The target is a bacterial DUF86 domain-containing protein. The site in question is mostly helical, formed by stretches near the two ends of its chain, with a mix of charged, polar and hydrophobic side chains.

Target sequence: MTNKFILENKISSIKKYLKILDDYKDLSREKITNDVNTKGAVERYLYLATQATIDLAEAIISYKNYRKPATFSESFTILAEEKIIDKILEEKLTKMVGFRNALAHGYEKIDYEVVYDSLQNGPKDIGGFINIVEDLYS

Starting nanobody (VHH): EVQLVESGGGLVQAGGSLRLSCAASGFTFSMGTMGWYRQAPGKQRVVVASITSLGTIKYPDSVKGRFTISRDNAKNTVYLQMNSLKPEDTAVYYCAKIYKRPPRRFHWGQGTQVTVSS

The two are predicted to dock like this:
């Protein structure tokens, strides 16, 4: 398989989750607070979108033979070191990794404001990352 | 190797409509950010619409509400629907593949003439 084909598949996965999340873009804070099923769906798709984004970052690192990340967030640090992304985007994606890690360890303790803020900002940040990867490899 | 071929230009009366098409090849179209630009004689080439691979669309105020960009990834084609045309819309219209990572780069089509008569 070519490197381009691998990247295309991972991008497609991220786009799928972002499209699903777009259906929730106008969701009120009150709806997240009062509807556990809606909150759960939002959390699940934010988790999946972020995990797929990490997987894309790791695929780039492997293809370019960059240094091996010790953590998920270090994947984006490496991409910033190599000038694939700027520092501002690295910090935003690292925040999303932190949110994804919190979901993995005990999402019932996650404040609804954190979920709402991640829904408002995470898809935009992930979309920006996709656009950069697409510019490099399209 | 990137090729962009515009069609659909022509002469139209003020208030009329035209639909431009841009057939794309030589890259993975579904990953591309595409745009329409125009250049009137003696003027700089300026953006009239753009659309990302995620479907994010932007228009300048001069055409907002009158022009609509769309894409069909199955046909590797981007469209510009132009309604309520005015004489000041007269220009050569160019399809573009836009590279957003700095430095900003473009791949241009050959252009298609749109002439709006009063």
């Amino acid at each position: 398989m070519t490197n381009k084909f691998i990247l295309e598949n991972k991008i497609s996965s991220i786009k799928k989750y972002l499209k699903i999340l777009d259906d929730y873009k106008d969701l009120s804070r009150e709806k997240i607070t009062n509807d556990v099923n809606t909150k759960g769906a939002v959390e699940r798709y934010l988790y999946l979108a972020t995990q797929a984004t990490i997987d894309l970052a790791e695929a780039i690192i492997s293809y370019k033979n960059y240094r091996k990340p010790a953590t998920f967030s270090e994947s984006f640090t490496i991409l910033a070191e190599e000038k694939i992304i700027d520092k501002i985007l690295e910090e935003k994606l690292t925040k999303m990794v932190g949110f994804r890690n919190a979901l993995a360890h005990g999402y019932e303790k996650i404040d609804y404001e954190v979920v709402y803020d991640s829904l408002q900002n995470g898809p935009k940040d992930i979309g920006g990352f996709i656009n950069i990867v697409e510019d490099l490899y399209s | 190797e990137v090729q962009l071929v515009e069609s659909g230009g022509g002469l139209v009366q003020a208030g009329g409509s035209l639909r431009l098409s841009c057939a794309a090849s030589g890259f993975t179209f579904s990953m591309g950010t595409m745009g329409w630009y125009r250049q009137a004689p003696g003027k700089q080439r300026v953006v009239v619409a753009s659309i990302t691979s995620l479907g994010t669309i932007k228009y300048p105020d001069s055409v907002k509400g009158r022009f609509t960009i769309s894409r069909d990834n199955a046909k590797n084609t981007v469209y510009l629907q132009m309604n309520s045309l005015k004489p000041e819309d007269t220009a050569v219209y160019y399809c573009a593949k836009i590279y957003k990572r700095p430095p900003r780069r473009f791949h241009w089509g050959q252009g298609t003439q749109v002439t709006v008569s009063s």

Numbering runs sequentially along each chain and follows no antibody scheme. All structures and binding outcomes here were computed, not measured.

In the starting model, the binder's CDR1 reached target Lys4, Glu8, Glu134 and Ser138, while CDR2 met target Lys15, Gly127 and Glu134. CDR3 lay around target Asp135. Each round edited the current lead, meaning the best design up to that point.

Round 1 made Tyr99Ser in CDR3, and all told, the variant was predicted to bind the target more weakly. The tyrosine had only grazed target Asp135, yet with serine the binder could not be placed reliably. So light a contact hardly explains the loss, though the ring may have helped support the loop. The starting design remained the current lead.

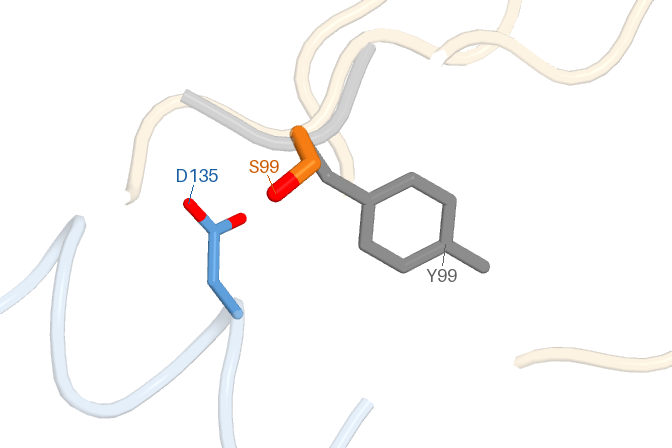
Tyr99Ser beside target Asp135, with the old side chain in gray, the new one in orange and target residues in blue. In every panel, a dashed line is a polar contact in that particular model; only those that persist from model to model count as bonds in the text.

With Thr52Leu in CDR2, in round 2, the modelled association seemed to deteriorate. Threonine had sat just within reach of target Asn131, and the leucine variant had no dependable binding geometry. A larger, purely hydrophobic side chain may have been a poor neighbour for that polar amide. The edit was dropped.

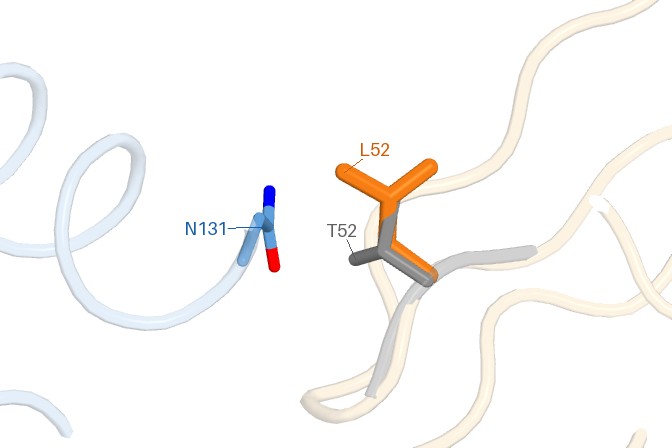
Thr52Leu near target Asn131, with the variant superimposed on the earlier design's pose.

In round 3, the interaction made by the Lys97Ser variant lost predicted strength against the current lead. At the base of CDR3, the binder's lysine had hydrogen-bonded to target Ser138. Serine is uncharged and probably too short to span the same gap, although the variant's placement was too uncertain to check. Lysine stayed.

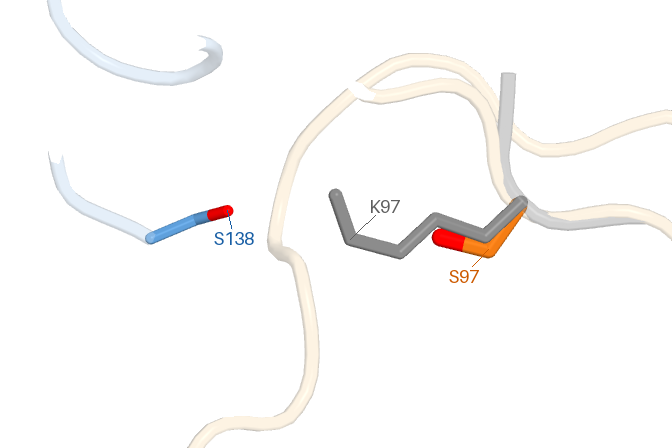
Lys97Ser and target Ser138, with the variant laid onto the earlier pose.

Round 4 tried Thr28Asp in CDR1, which came out as a weaker binder in the prediction. Threonine had formed a hydrogen bond with target Lys4. An aspartate might look like a natural partner for that lysine, but no convincing complex emerged. Target Glu8 was also close, so repulsion could have outweighed the attraction. Threonine was retained.

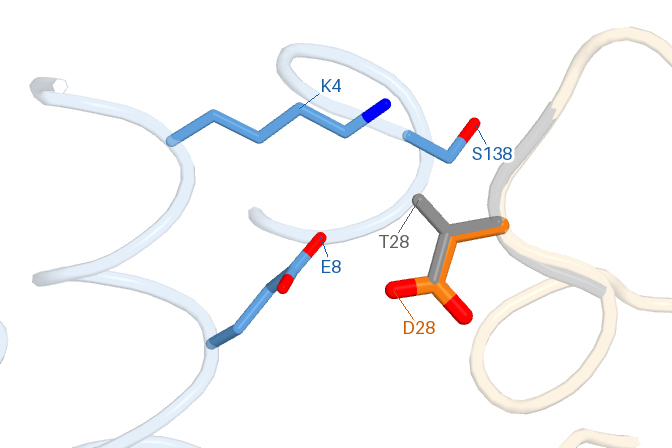
Thr28Asp overlaid on the earlier pose, with target Lys4, Glu8 and Ser138.

With Arg101Ala in CDR3, in round 5, the computed association appeared to improve. The arginine had hydrogen-bonded to the backbone of target Lys83 and lain against target Ile132, Asp135 and Leu136. Alanine kept only the hydrogen bond from its own backbone to Asp135. The lost contacts do not account for a gain, but perhaps confining a long, charged side chain beside hydrophobic residues had cost more than it returned. This variant became the current lead.

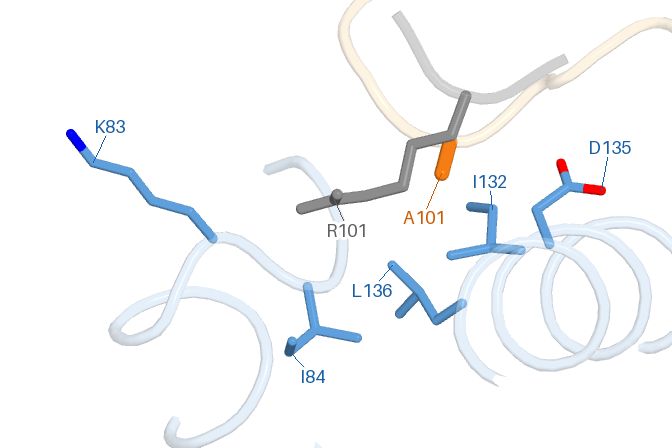
Arg101Ala among target Lys83, Ile84, Ile132, Asp135 and Leu136.

Round 6 introduced Ile98Lys in CDR3, and the predicted interaction lost a great deal of strength. Isoleucine had made only glancing contact with target Asp135, and the lysine variant gave no trustworthy pose. The isoleucine may have mattered mainly for the loop's own shape, in which case a positive charge near an acidic target residue would be little compensation. The edit was discarded.

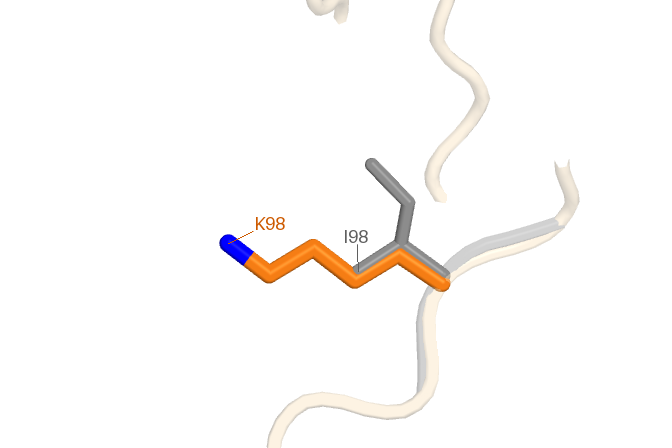
Ile98Lys laid onto the earlier pose, with no target residue near enough to draw.

In round 7, the Lys100Asn variant was, on balance, predicted to bind more strongly. This CDR3 lysine had engaged target Asp135 through its backbone alone. Asparagine preserved that bond, added a side-chain hydrogen bond to Asp135 and settled against target Asn131 and Ile132, suggesting that a short amide fitted this stretch of helix well. Elsewhere, binder Thr52 came to rest on Asn131, while binder Thr28 lost its bond to target Lys4 and binder Ala101 its backbone bond to Asp135. Lys100Asn joined Arg101Ala in the current lead.

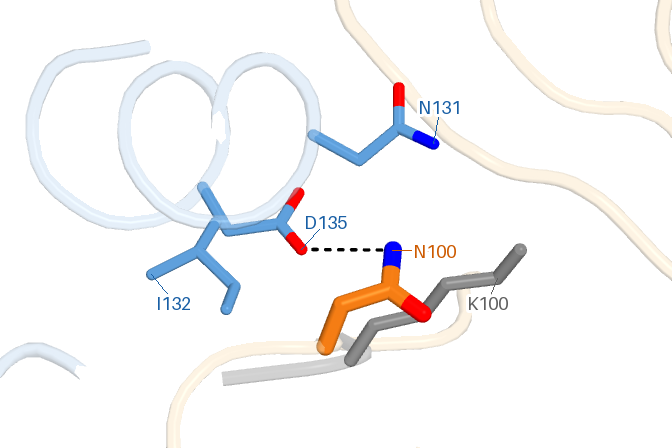
Lys100Asn with target Asn131, Ile132 and Asp135.

With Lys97Arg and Ala101Tyr together in CDR3, in round 8, the modelled association seemed to deteriorate sharply. In the current lead, binder Lys97 now formed a salt bridge with target Asp135, and binder Ala101 rested on target Leu136. The double variant could not be positioned with confidence. Both edits added bulk and could have crowded the interface, but this round alone could not apportion the blame. Neither was kept.

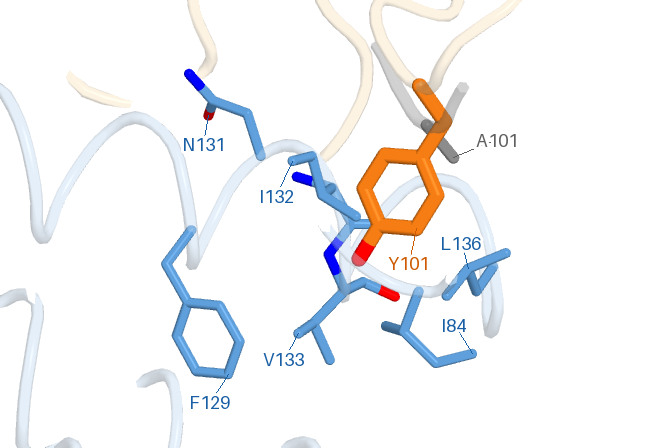
Ala101Tyr in the double variant, overlaid on the earlier pose with target Ile84, Phe129, Asn131, Ile132, Val133 and Leu136.

Round 9 took Ala101Tyr alone, and its computed interaction fell far below that of the current lead. The alanine's small contact with target Leu136 gave way to an unresolved binding mode. Tyrosine was therefore enough to cause a large loss, leaving the effect of Lys97Arg unknown. Since alanine had also outdone arginine, this position seemed to suit a small side chain, and it remained alanine.

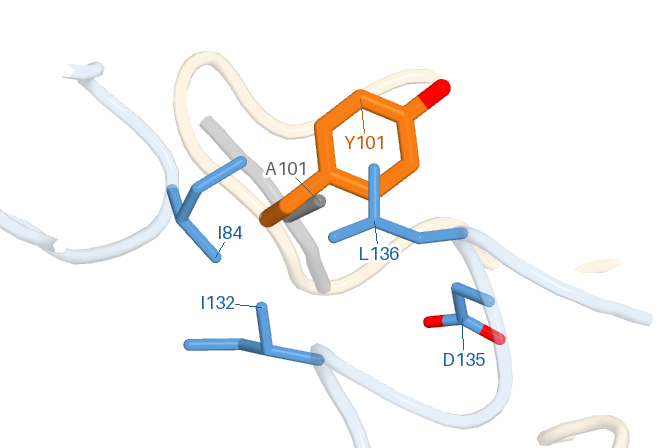
Ala101Tyr beside target Ile84, Ile132, Asp135 and Leu136.

Round 10 combined Met31Phe in CDR1 with Thr52Asp in CDR2, and all told, the variant was expected to bind more strongly. Phenylalanine lay against target Glu8, Glu134 and Ser138 just as methionine had, perhaps offering a broader, more rigid surface. Aspartate maintained the threonine's packing against target Asn131 and added a hydrogen bond to it, a natural role for a carboxylate beside an amide. Neither edit was tested alone, so the credit belongs to the pair, and both entered the current lead.

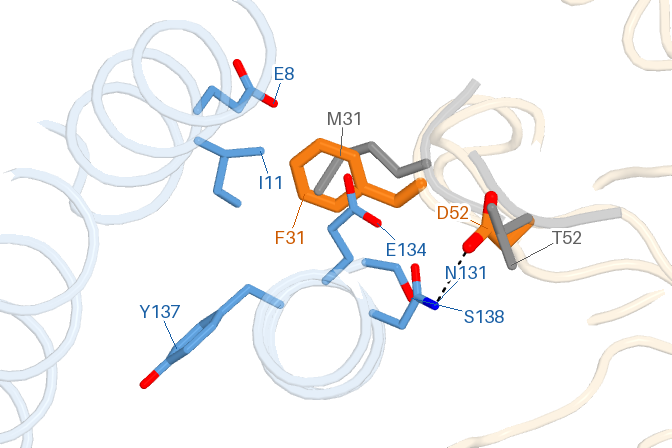
Met31Phe and Thr52Asp with target Glu8, Ile11, Asn131, Glu134, Tyr137 and Ser138.

With Asn100Ser in round 11, the predicted association appeared to weaken. Serine still touched target Asn131 and held the backbone bond to target Asp135, but the side-chain bond to Asp135 and the contact with target Ile132 were gone. Polarity alone was apparently insufficient without the asparagine's reach, and the current lead was unchanged.

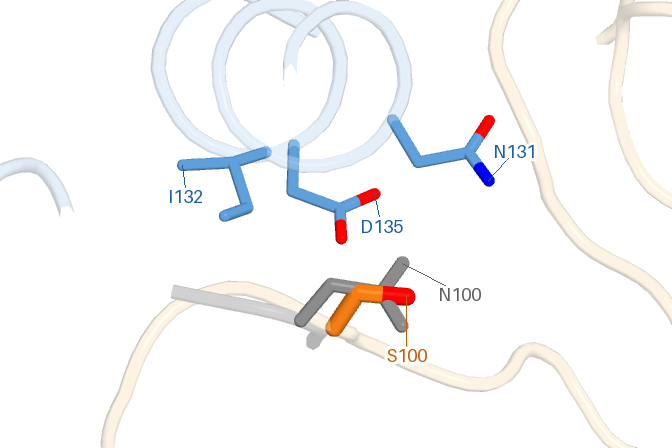
Asn100Ser next to target Asn131, Ile132 and Asp135.

In round 12, the interaction made by the Asp52Asn variant roughly kept the predicted strength of the current lead. Asparagine hydrogen-bonded to and leaned on target Asn131 as aspartate had, and binder Ser53 picked up a bond to Asn131 as well. Taken with the earlier leucine result, this suggested that hydrogen bonding mattered more here than negative charge. With no clear gain, aspartate stayed.

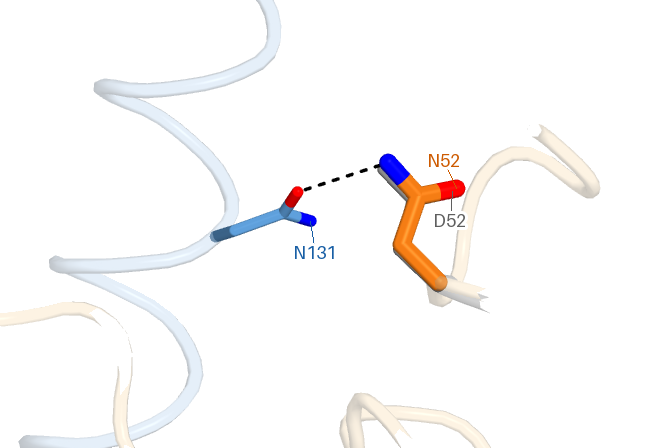
Asp52Asn alongside target Asn131.

Round 13 made Ser53Glu in CDR2, and the variant was predicted to bind far more weakly. The serine had hydrogen-bonded to both target Lys15 and target Glu134, which suits a hydroxyl able to donate and accept. Glutamate left no credible pose to inspect. It is longer and would probably have brought a negative charge up against Glu134. The edit was not carried forward.

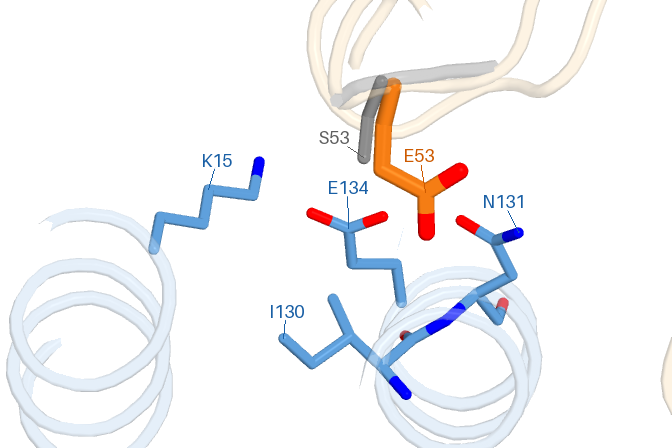
Ser53Glu superimposed on the earlier pose, with target Lys15, Ile130, Asn131 and Glu134.

With Asn100Asp in round 14, the computed association seemed to deteriorate severely. The asparagine's contacts with target Asn131, Ile132 and Asp135 were replaced by no well-defined arrangement. Aspartate has almost the same shape, but its charged side chain cannot donate a hydrogen bond, so a favorable pairing with Asp135 likely turned into repulsion. Asparagine was retained.

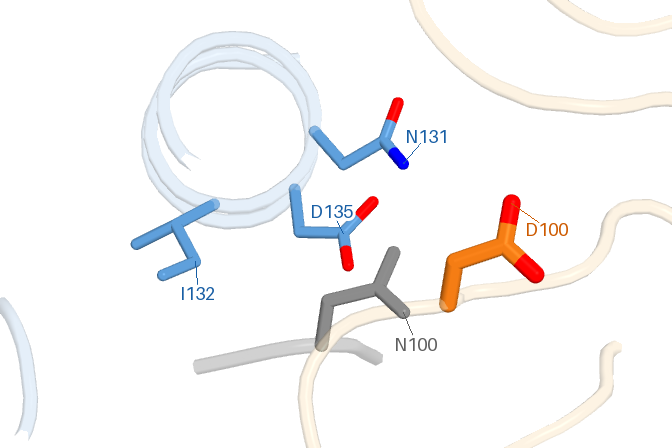
Asn100Asp facing target Asn131, Ile132 and Asp135.

In round 15, the interaction made by the Ser53Tyr variant lost much of its predicted strength. Tyrosine also carries a hydroxyl, but at the end of a large ring, probably too far out to reproduce the serine's bonds to target Lys15 and Glu134. The binder's position became uncertain. Together with the glutamate result, this pointed to limited room against the helix, and serine stayed.

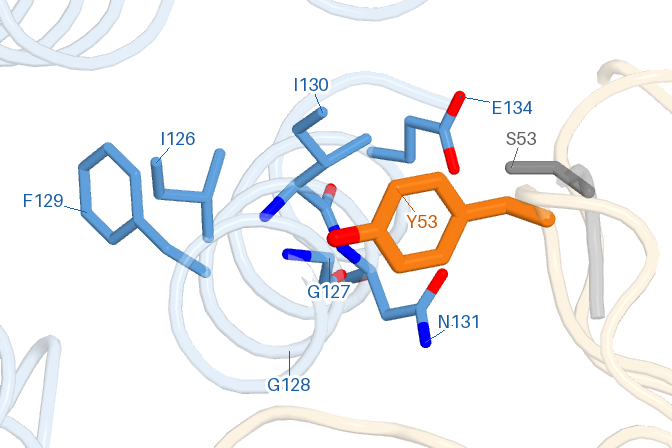
Ser53Tyr laid onto the earlier pose, with target Ile126 through Asn131 and Glu134.

Round 16 tried Pro102Gln in CDR3, and overall the variant was predicted to bind far more strongly. Proline had packed against target Ile85, whereas glutamine only brushed target Asp86. Those contacts do not explain so large a gain. One possibility is that removing the proline's backbone constraint let the rest of CDR3 sit more comfortably. The variant became the current lead.

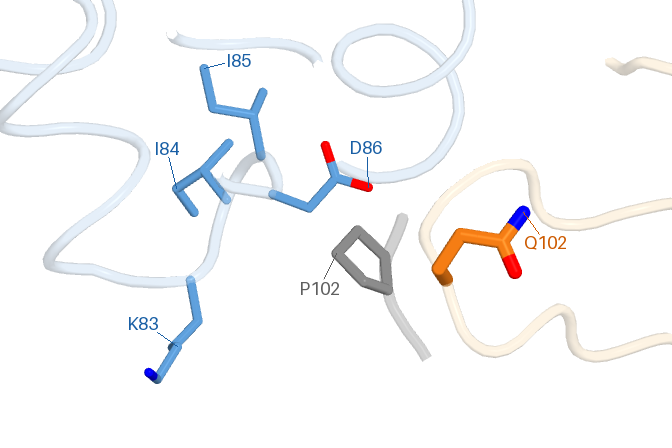
Pro102Gln near target Lys83, Ile84, Ile85 and Asp86.

With Phe27Tyr in CDR1, in round 17, the modelled association appeared to worsen greatly. Phenylalanine had rested against target Ser138, and tyrosine scarcely reached it. The added hydroxyl may have been hard to accommodate and shifted the loop, though the visible change was small for such a loss. Phenylalanine was kept.

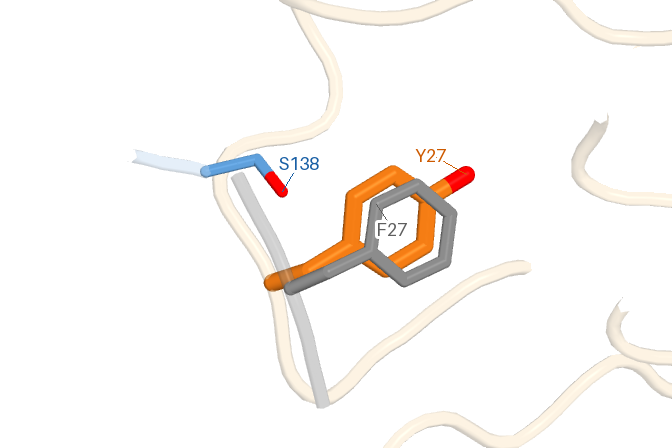
Phe27Tyr beside target Ser138.

In round 18, the interaction made by the Ile98Leu variant lost a large amount of computed strength against the current lead. Both side chains only skimmed target Asp135, but the neighbouring binder Lys97 lost its salt bridge to that residue. As lysine had also fared badly at position 98, isoleucine's branching close to the backbone may have helped hold this part of CDR3 in place. The edit was set aside.

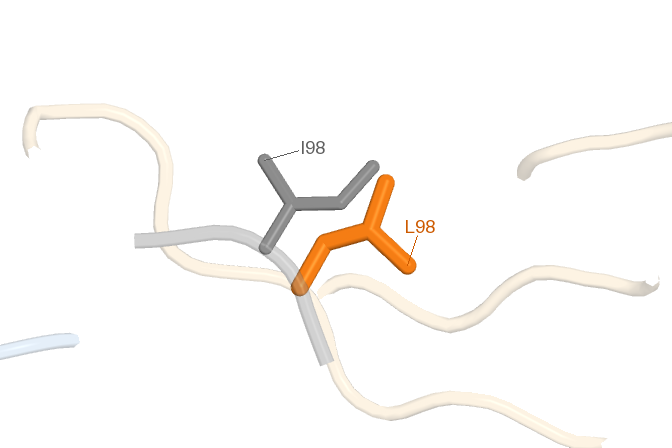
Ile98Leu, with no target residue close enough to be shown.

The best design overall was the one from round 16, carrying Met31Phe, Thr52Asp, Lys100Asn, Arg101Ala and Pro102Gln. Its predicted binding was far better than that of the start, and its interface was modelled with confidence.

Final sequence: EVQLVESGGGLVQAGGSLRLSCAASGFTFSFGTMGWYRQAPGKQRVVVASIDSLGTIKYPDSVKGRFTISRDNAKNTVYLQMNSLKPEDTAVYYCAKIYNAQPRRFHWGQGTQVTVSS

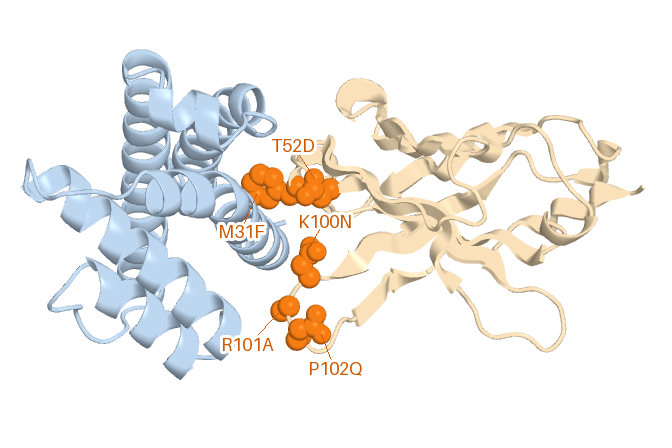
The whole final complex, with the target in pale blue, the binder in pale orange and the side chains that differ from the start as orange spheres.

For this target, the predictions favor a CDR3 organized around target Asp135. In the best design, binder Lys97 supplied a salt bridge to it, Tyr99 packed against it, and Asn100 hydrogen-bonded to it through both backbone and side chain. Around them, the preferred binder residues were isoleucine at 98, a small alanine at 101 and glutamine over proline at 102, possibly for reasons of loop shape and room.

In CDR2, the predictions favor aspartate or asparagine at binder position 52 to bond with target Asn131, and a compact serine at 53 to link target Lys15 and Glu134. Binder Leu54, which was never varied, lay against target Lys15 and Gly127. In CDR1, they favor Phe27 against target Ser138, and Thr28, whose bond to target Lys4 was present again in the final model. Binder Phe31 covered target Glu8, Glu134, Tyr137 and Ser138, although its benefit was seen only together with Asp52.

The predictions argue against acidic side chains at binder positions 28, 53 and 100, each of which lay near a target carboxylate. They also disfavor leucine at 52, bulk at 53 or 101, and trimming 97, 99 or 100 to serine. Even conservative swaps at 27 and 98 carried large predicted losses, so a residue with little direct target contact should not be assumed free to change.